A loop phenylalanine, one of a pair flanking a proline, was the most distinctive residue of this site on a type II toxin-antitoxin system PemK/MazF family toxin from Betaproteobacteria.

Target: MYEAGSIVLIPFPFSDLSSSKRRPVLMLTTADARNDFIAMPLTSKPQPSPSLALTAGPLPEGGHLPLASWIKTDTAFSLSTTQVIKTLGRISEENRIYCVQQFCRYLRQGR

Starting nanobody: QVQLQESGGGLVQAGSSLRLACAATGSTSSVSYYGWYRQAPGKQRGMVAIIARDGDTDYADSVKGRFTISRDNAKNTVYLQMNSLKPEDTATYYCHANIWRRFHRIYYSDNYWGQGTQVTVSS

Backbone model:
Amino acid sequence: MYEAGSIVLIPFPFSDLSSSKRRPVLMLTTADARNDFIAMPLTSKPQPSPSLALTAGPLPEGGHLPLASWIKTDTAFSLSTTQVIKTLGRISEENRIYCVQQFCRYLRQGR
Amino acid sequence: QVQLQESGGGLVQAGSSLRLACAATGSTSSVSYYGWYRQAPGKQRGMVAIIARDGDTDYADSVKGRFTISRDNAKNTVYLQMNSLKPEDTATYYCHANIWRRFHRIYYSDNYWGQGTQVTVSS
């Protein structure tokens, strides 16, 4: 059920990332044998680079995004599938790969 | 770092109420939120209710209006009041504690679980 590229809702990690108590995150990986996955946060606040903007509405691989959002591609979460409240939908494989590449670029800069 | 012990499970008839308790010990001041999760045979463990440090709560749709999560900060105990129980509520109920941690741009959590308490609702 939880595939890489899925956008899922989790309990909020920090109030400064969003005004919402439930936070959407993009799954960069599927769950491993311990039910853990790597994710990036979404926010409804416009973000400068590195980020990926998503429009509200239907998602390419199914589901629906209720608000225009930005994926923060310099920020990573390590999460368990047990923390997932619900699945909103799934982005394209192209966009998932783009997010991975942006994070790798960020890491390569050594900042 | 956090130990959780559930109590209060049992066998009850449909329409009955039960109150689960979860005693937390250890690094409890660091806990970001507590939750109750449940797992029926052949199903994945799923969220039932969570309560954040600020007292805000959230519930699975299937239990909204019937279940109430609360906590007593002085006793480090989290409760789940379960009213109007149905056979589909039958599951092992697990107490959960989450501690959010951050290192620069990397966020992760430590998740702690109790051993579980069985709730069985007969028709």
């Amino acid at each position: 059920m939880y595939e890489a590229g899925s956008i899922v809702l989790i309990p909020f990690p920090f109030s400064d990332l969003s005004s919402s108590k439930r936070r959407p995150v993009l799954m960069l990986t599927t769950a491993d044998a311990r039910n853990d996955f790597i994710a990036m946060p979404l926010t409804s606040k416009p973000q400068p680079s590195p980020s990926l903007a998503l429009t509200a509405g239907p998602l390419p691989e199914g589901g629906h995004l209720p608000l225009a959002s930005w994926i923060k591609t310099d920020t990573a979460f390590s999460l368990s599938t047990t923390q997932v409240i619900k699945t909103l939908g799934r982005i394209s494989e192209e966009n998932r790969i783009y997010c991975v590449q942006q994070f790798c670029r960020y890491l390569r800069q050594g900042r | 770092q956090v130990q959780l012990q559930e109590s209060g499970g049992g066998l009850v008839q449909a329409g009955s109420s039960l109150r689960l308790a979860c005693a937390a010990t250890g690094s409890t001041s660091s806990v970001s939120y507590y939750g109750w999760y449940r797992q029926a045979p052949g199903k994945q463990r799923g969220m039932v209710a969570i309560i954040a440090r600020d007292g805000d709560t959230d519930y699975a749709d299937s239990v909204k209006g019937r279940f109430t999560i609360s906590r007593d900060n002085a006793k480090n105990t989290v409760y789940l009041q379960m009213n109007s129980l149905k056979p589909e509520d039958t599951a092992t109920y697990y107490c959960h504690a989450n501690i959010w941690r951050r290192f620069h741009r990397i966020y992760y959590s430590d998740n702690y679980w109790g051993q579980g308490t069985q709730v069985t609702v007969s028709s």

Nothing was measured: the structures and outcomes all came from a predictive model. Numbering ran sequentially along each chain, without an antibody scheme. Each candidate was built on, and compared with, the best design so far, called the template. Mutations always refer to the binder.

## Candidate 1

The predicted binding call for Y33T with Y107D was a large loss. In CDR1, Y33 had rested on target P11 and hydrogen-bonded to Q83. In CDR3, Y107 had lain against target F14, T75 and F77, its backbone pairing with A76 and S78. With both rings gone, the model could not place the binder reliably.

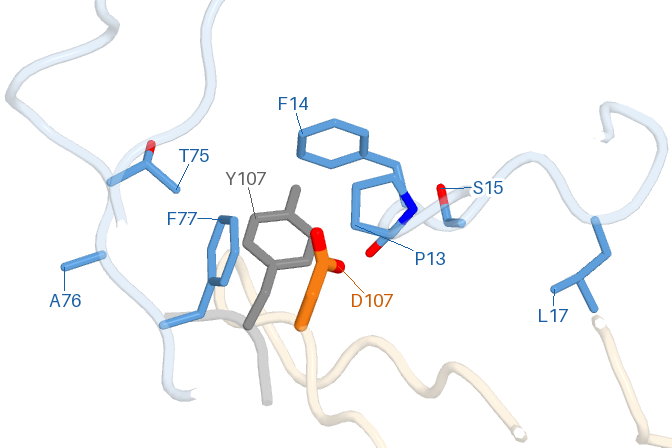
Y107D near target F14, T75 and F77, with the old side chain gray, the new one orange and target residues blue. Throughout, dashed lines are the polar contacts of just the one model drawn; the text follows the consensus of the predictions, so the two can differ.

## Candidate 2

The computed verdict on H104Y was essentially unchanged binding. This CDR3 histidine had no lasting partner, whereas tyrosine leaned on target R111 and hydrogen-bonded to its backbone and to target Y106. The added contacts brought no clear benefit, and the template stayed.

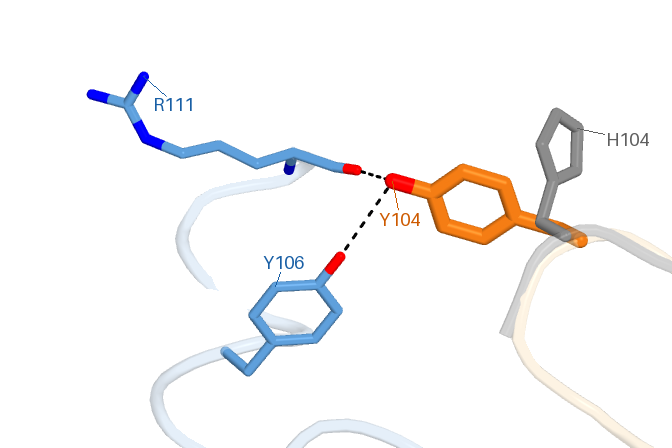
H104Y with target Y106 and R111.

## Candidate 3

Once D58I was introduced, the modelled interaction strengthened. This CDR2 position gave up its salt bridge to target R22 but still packed against it, and framework Y37 gained a hydrogen bond to the target T82 backbone. The arginine's hydrocarbon stem may have suited a nonpolar neighbor. This became the template.

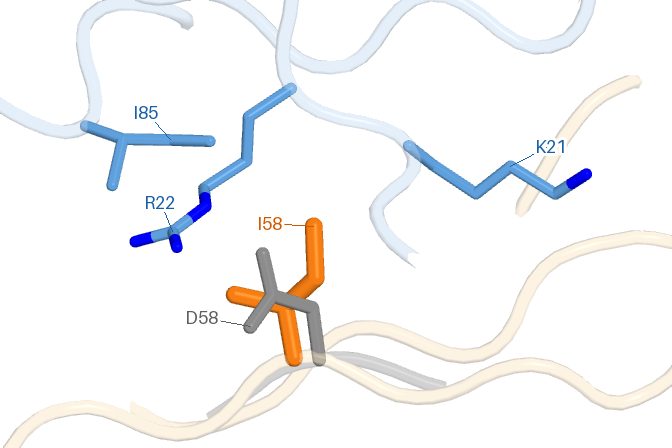
D58I among target K21, R22 and I85.

## Candidate 4

My read on D56Q with I58F was a drop in predicted affinity. In CDR2, glutamine still touched target K21 but lost the aspartate's salt bridge. Phenylalanine kept target R22 and reached I85 too. Either the missing charge or the bulkier ring could have been responsible.

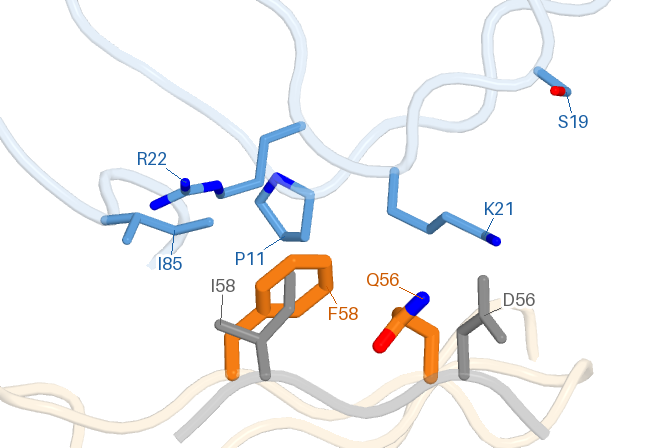
I58F and D56Q near target K21, R22 and I85.

## Candidate 5

Y33T, D56E and N111F together were predicted to impair binding. Glutamate preserved the salt bridge to target K21, and CDR3's F111 settled onto target S80 and Q83, where asparagine had only grazed Q83. Threonine, however, left target P11 and merely brushed S20, making the lost tyrosine a plausible cause.

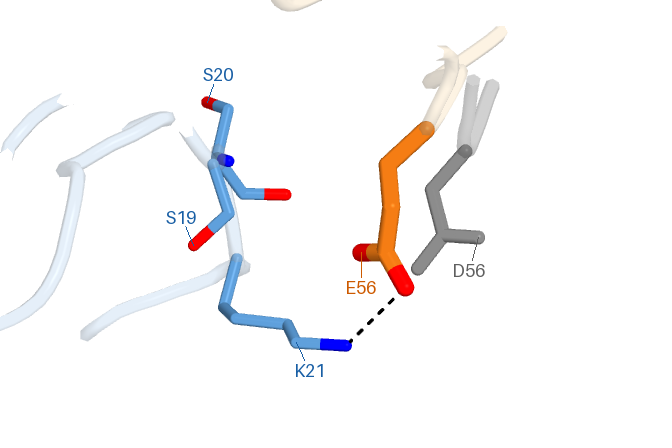
D56E beside target S19, S20 and K21.

## Candidate 6

For R105G with N111L, the computed call was a steep loss. CDR3's R105 had formed a salt bridge with target D74 and a backbone bond with A76, while N111 scarcely met the target. No dependable pose emerged. Glycine removed the charge and may have loosened the loop, though it was not tested alone.

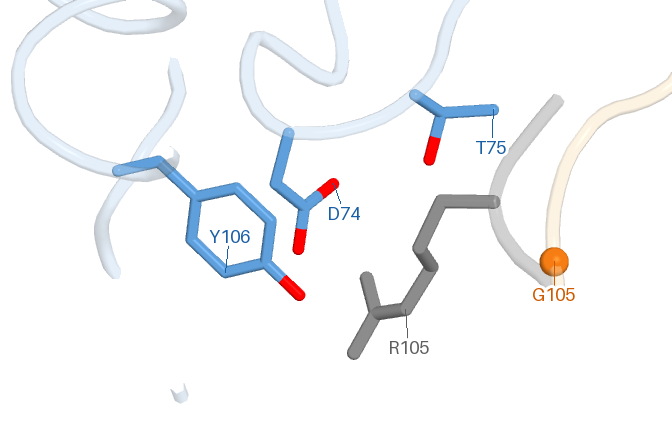
R105G near target D74 and T75, with the variant laid onto the earlier pose.

## Candidate 7

The modelled verdict on W100N was reduced binding. This CDR3 tryptophan had covered target I10, F12, F14, F77 and L79. Asparagine kept only the F14 packing and hydrogen-bonded to the F12 backbone. Binder Y33, I50 and A52 gained contact with F12, but that apparently did not compensate for a small polar residue on a greasy patch.

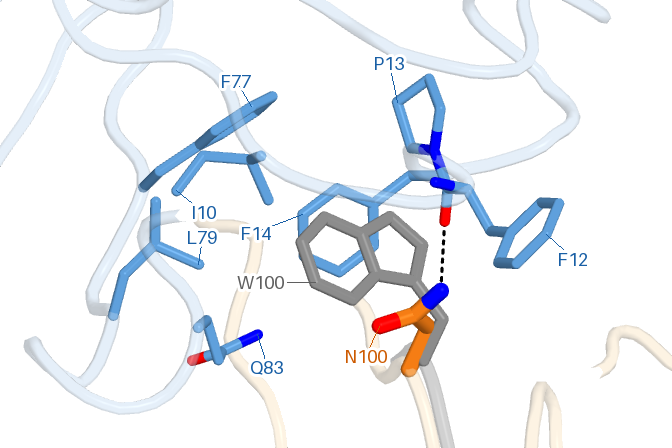
W100N among target I10, F12, F14, F77 and L79.

## Candidate 8

With S32N and W100M in place, the predicted interaction grew stronger. In CDR1, serine had skimmed target P13, and asparagine now hydrogen-bonded to the F12 backbone. Methionine lay against target P13, F14 and L79, while binder Y33, I50 and A52 again met F12. A slimmer but still hydrophobic side chain may have allowed both sets of contacts. Neither mutation was isolated, and both entered the template.

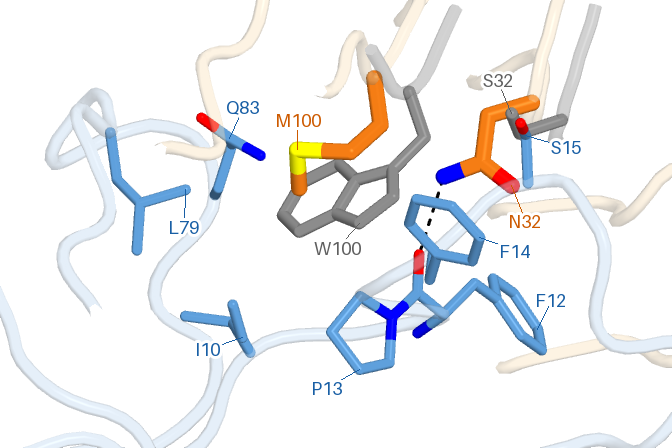
W100M and S32N near target F12, P13, F14 and L79.

## Candidate 9

I read R105Y as a large fall in predicted affinity. Tyrosine kept the backbone bond to target A76 and packed against target F103, Y106, L107 and R111, but the D74 salt bridge vanished. This single mutation suggested that a positive charge mattered more here than extra packing, even with the like-charged target K72 nearby.

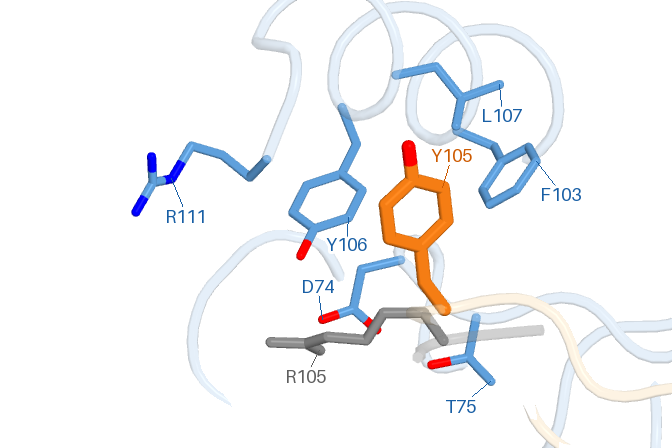
R105Y with target D74, F103, Y106, L107 and R111.

## Candidate 10

I50L, I58G and S109A were expected to weaken binding. CDR2's residue 50 moved from target P11 and F12 to I85. Glycine abandoned target F12 and I85 and hardly reached R22. In CDR3, alanine kept the backbone bond to target S78 but lacked serine's hydroxyl for Q83. The pose shifted and binder N32, Y33 and A52 lost their F12 contacts, so blame could not be apportioned.

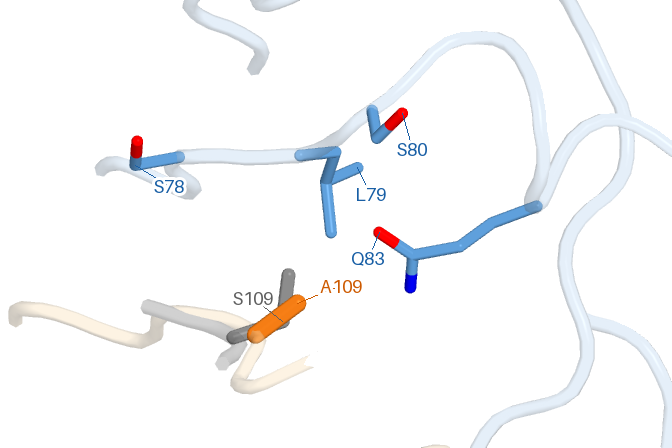
S109A beside target S78 and Q83.

## Candidate 11

The predicted call on I58Q with M100V was a loss. Glutamine kept target F12 and R22, adding a hydrogen bond to the latter, but let go of I85. Valine, shorter than methionine, held target F14 without reaching P13 or L79. Thinner hydrophobic coverage was a reasonable explanation.

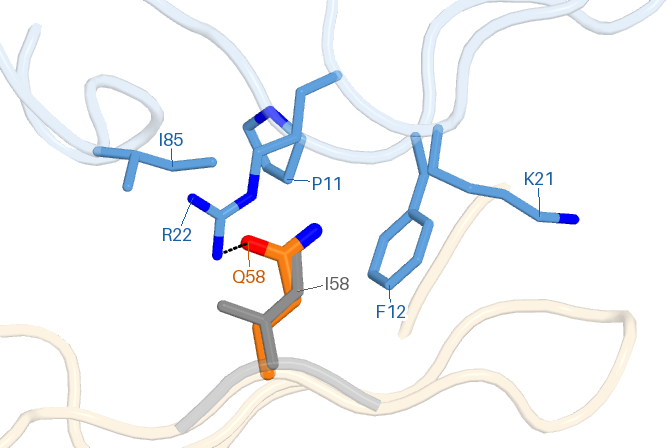
I58Q among target F12, R22 and I85.

## Candidate 12

For Y33N, I106T and Y107H, the computed verdict was sharply reduced binding. The model found no trustworthy pose. Binder I106 in CDR3 had only brushed target A76 and F103, so the likelier causes were the smaller, more polar replacements for Y33, against target P11 and F12, and Y107, against F14, T75 and F77.

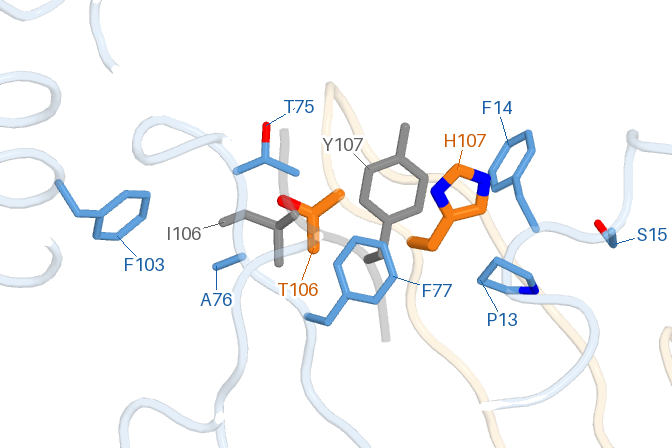
Y107H and I106T near target F14, F77 and F103, with the variant laid onto the earlier pose.

## Candidate 13

Once Y33E, R102Y and Y108G were introduced, the modelled interaction weakened drastically. In CDR3, R102 had lightly touched target F14, and Y108 had grazed S78. The new pose was too uncertain to interpret, but glutamate in place of a ring against nonpolar target P11 and F12 was chemically a poor match.

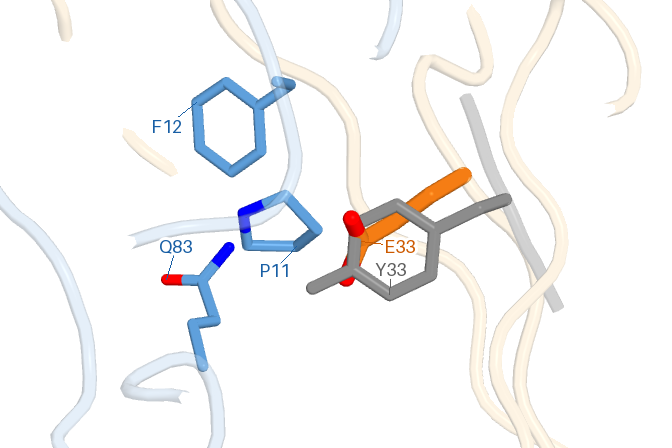
Y33E near target P11, F12 and Q83.

## Candidate 14

My reading of I58F with Y107W was lower predicted affinity. F58 kept target R22 and I85 but lost F12. Tryptophan retained the backbone pairing and target F77, trading F14 and T75 for F12. Binder Y33 and I50 also lost F12, so the larger rings may have disturbed the fit around it.

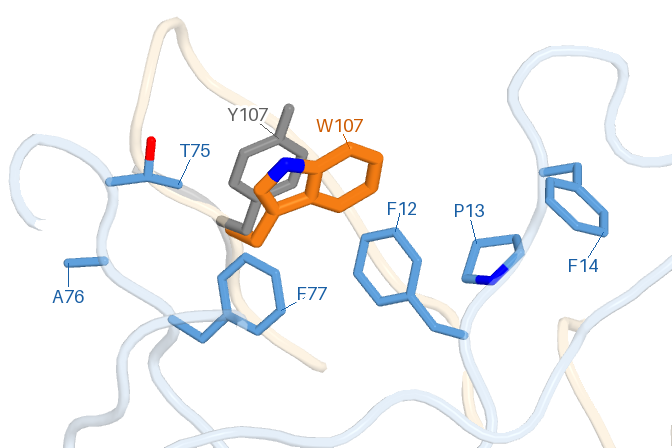
Y107W among target F12, F14, T75 and F77.

## Candidate 15

Y33I, D56V and N111D were predicted to impair binding severely. Y33 had packed against target P11 and F12, D56 had touched F12, and N111 had sat at the edge of target S80 and Q83. Without a credible pose, the contacts could not single out a cause.

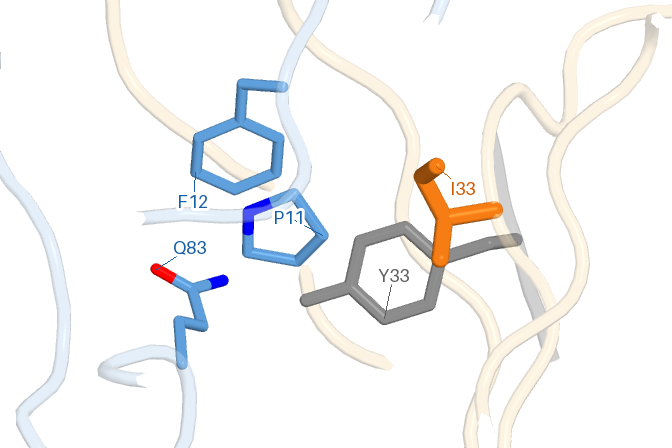
Y33I beside target P11, F12 and Q83.

## Candidate 16

The modelled call for H104R, R105K and D110T, all in CDR3, was a gain. Lysine preserved the salt bridge to target D74 and the backbone bond to A76, and arginine's close approach to target K72 disappeared. R104 just reached target R111, where histidine had no steady partner, and position 110 remained out of contact. Reduced repulsion was possible but unproven. All three joined the template.

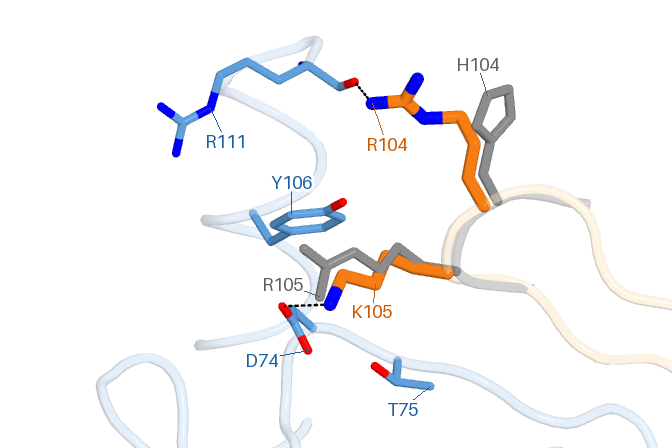
R105K and H104R near target D74 and R111.

## Candidate 17

The predicted verdict on A52T, K105R and S109E was greatly reduced binding. No reliable pose remained. Arginine had served at 105 earlier, so suspicion fell on the other mutations. CDR2's A52 had packed against target F12, and S109 had hydrogen-bonded to target S78 and Q83. Larger residues may have crowded either spot.

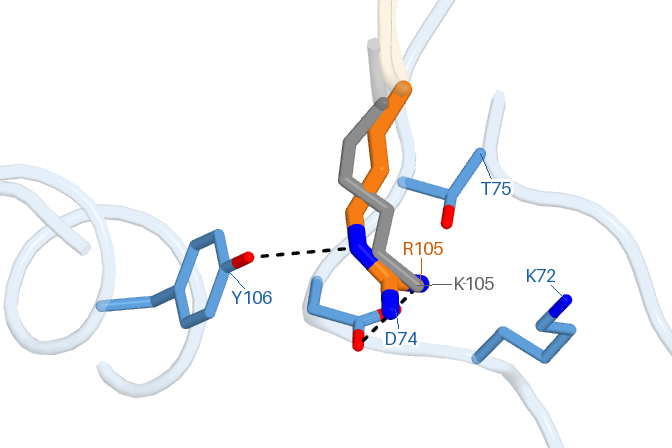
K105R near target K72 and D74.

## What the target wanted

Candidate 16 was the best overall, carrying S32N, D58I, W100M, H104R, R105K and D110T. Its modelled interface was confident, and its predicted binding far exceeded that of the start.

Final nanobody: QVQLQESGGGLVQAGSSLRLACAATGSTSSVNYYGWYRQAPGKQRGMVAIIARDGDTIYADSVKGRFTISRDNAKNTVYLQMNSLKPEDTATYYCHANIMRRFRKIYYSTNYWGQGTQVTVSS

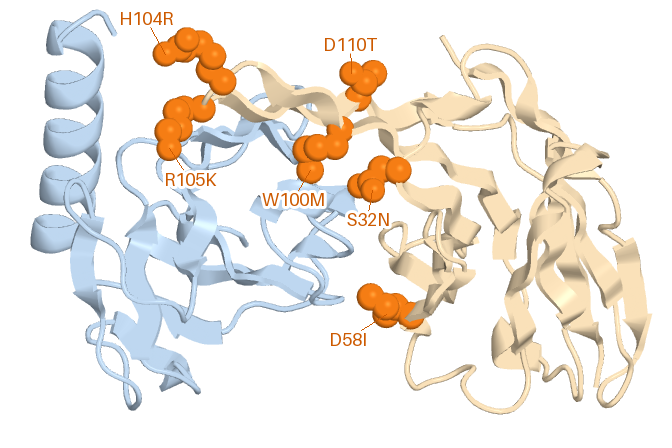
The final complex, with the target pale blue, the binder pale orange and side chains that differ from the start as orange spheres.

The predictions favored close nonpolar packing around target P11 and F12, supplied by binder Y33, I50, A52 and I58, with N32 bonding to the F12 backbone. Target F14 and L79 suited a long hydrophobic side chain such as methionine at 100. Tyrosine at 107 covered target F14 and F77, while the backbones of binder 105, 107 and 109 paired with the target strand at A76 and S78.

Among polar contacts, the predictions most clearly favored a positive residue at 105 facing target D74. The final design also kept D56 against target K21 and a small hydroxyl at 109 for Q83. Target R22 did not need an acidic partner at 58.

The changes to avoid were removing the charge at 105 and placing a short polar residue at 100. Every candidate that replaced Y33 or Y107, or moved away from I58, also fared worse, although those mutations always came with others.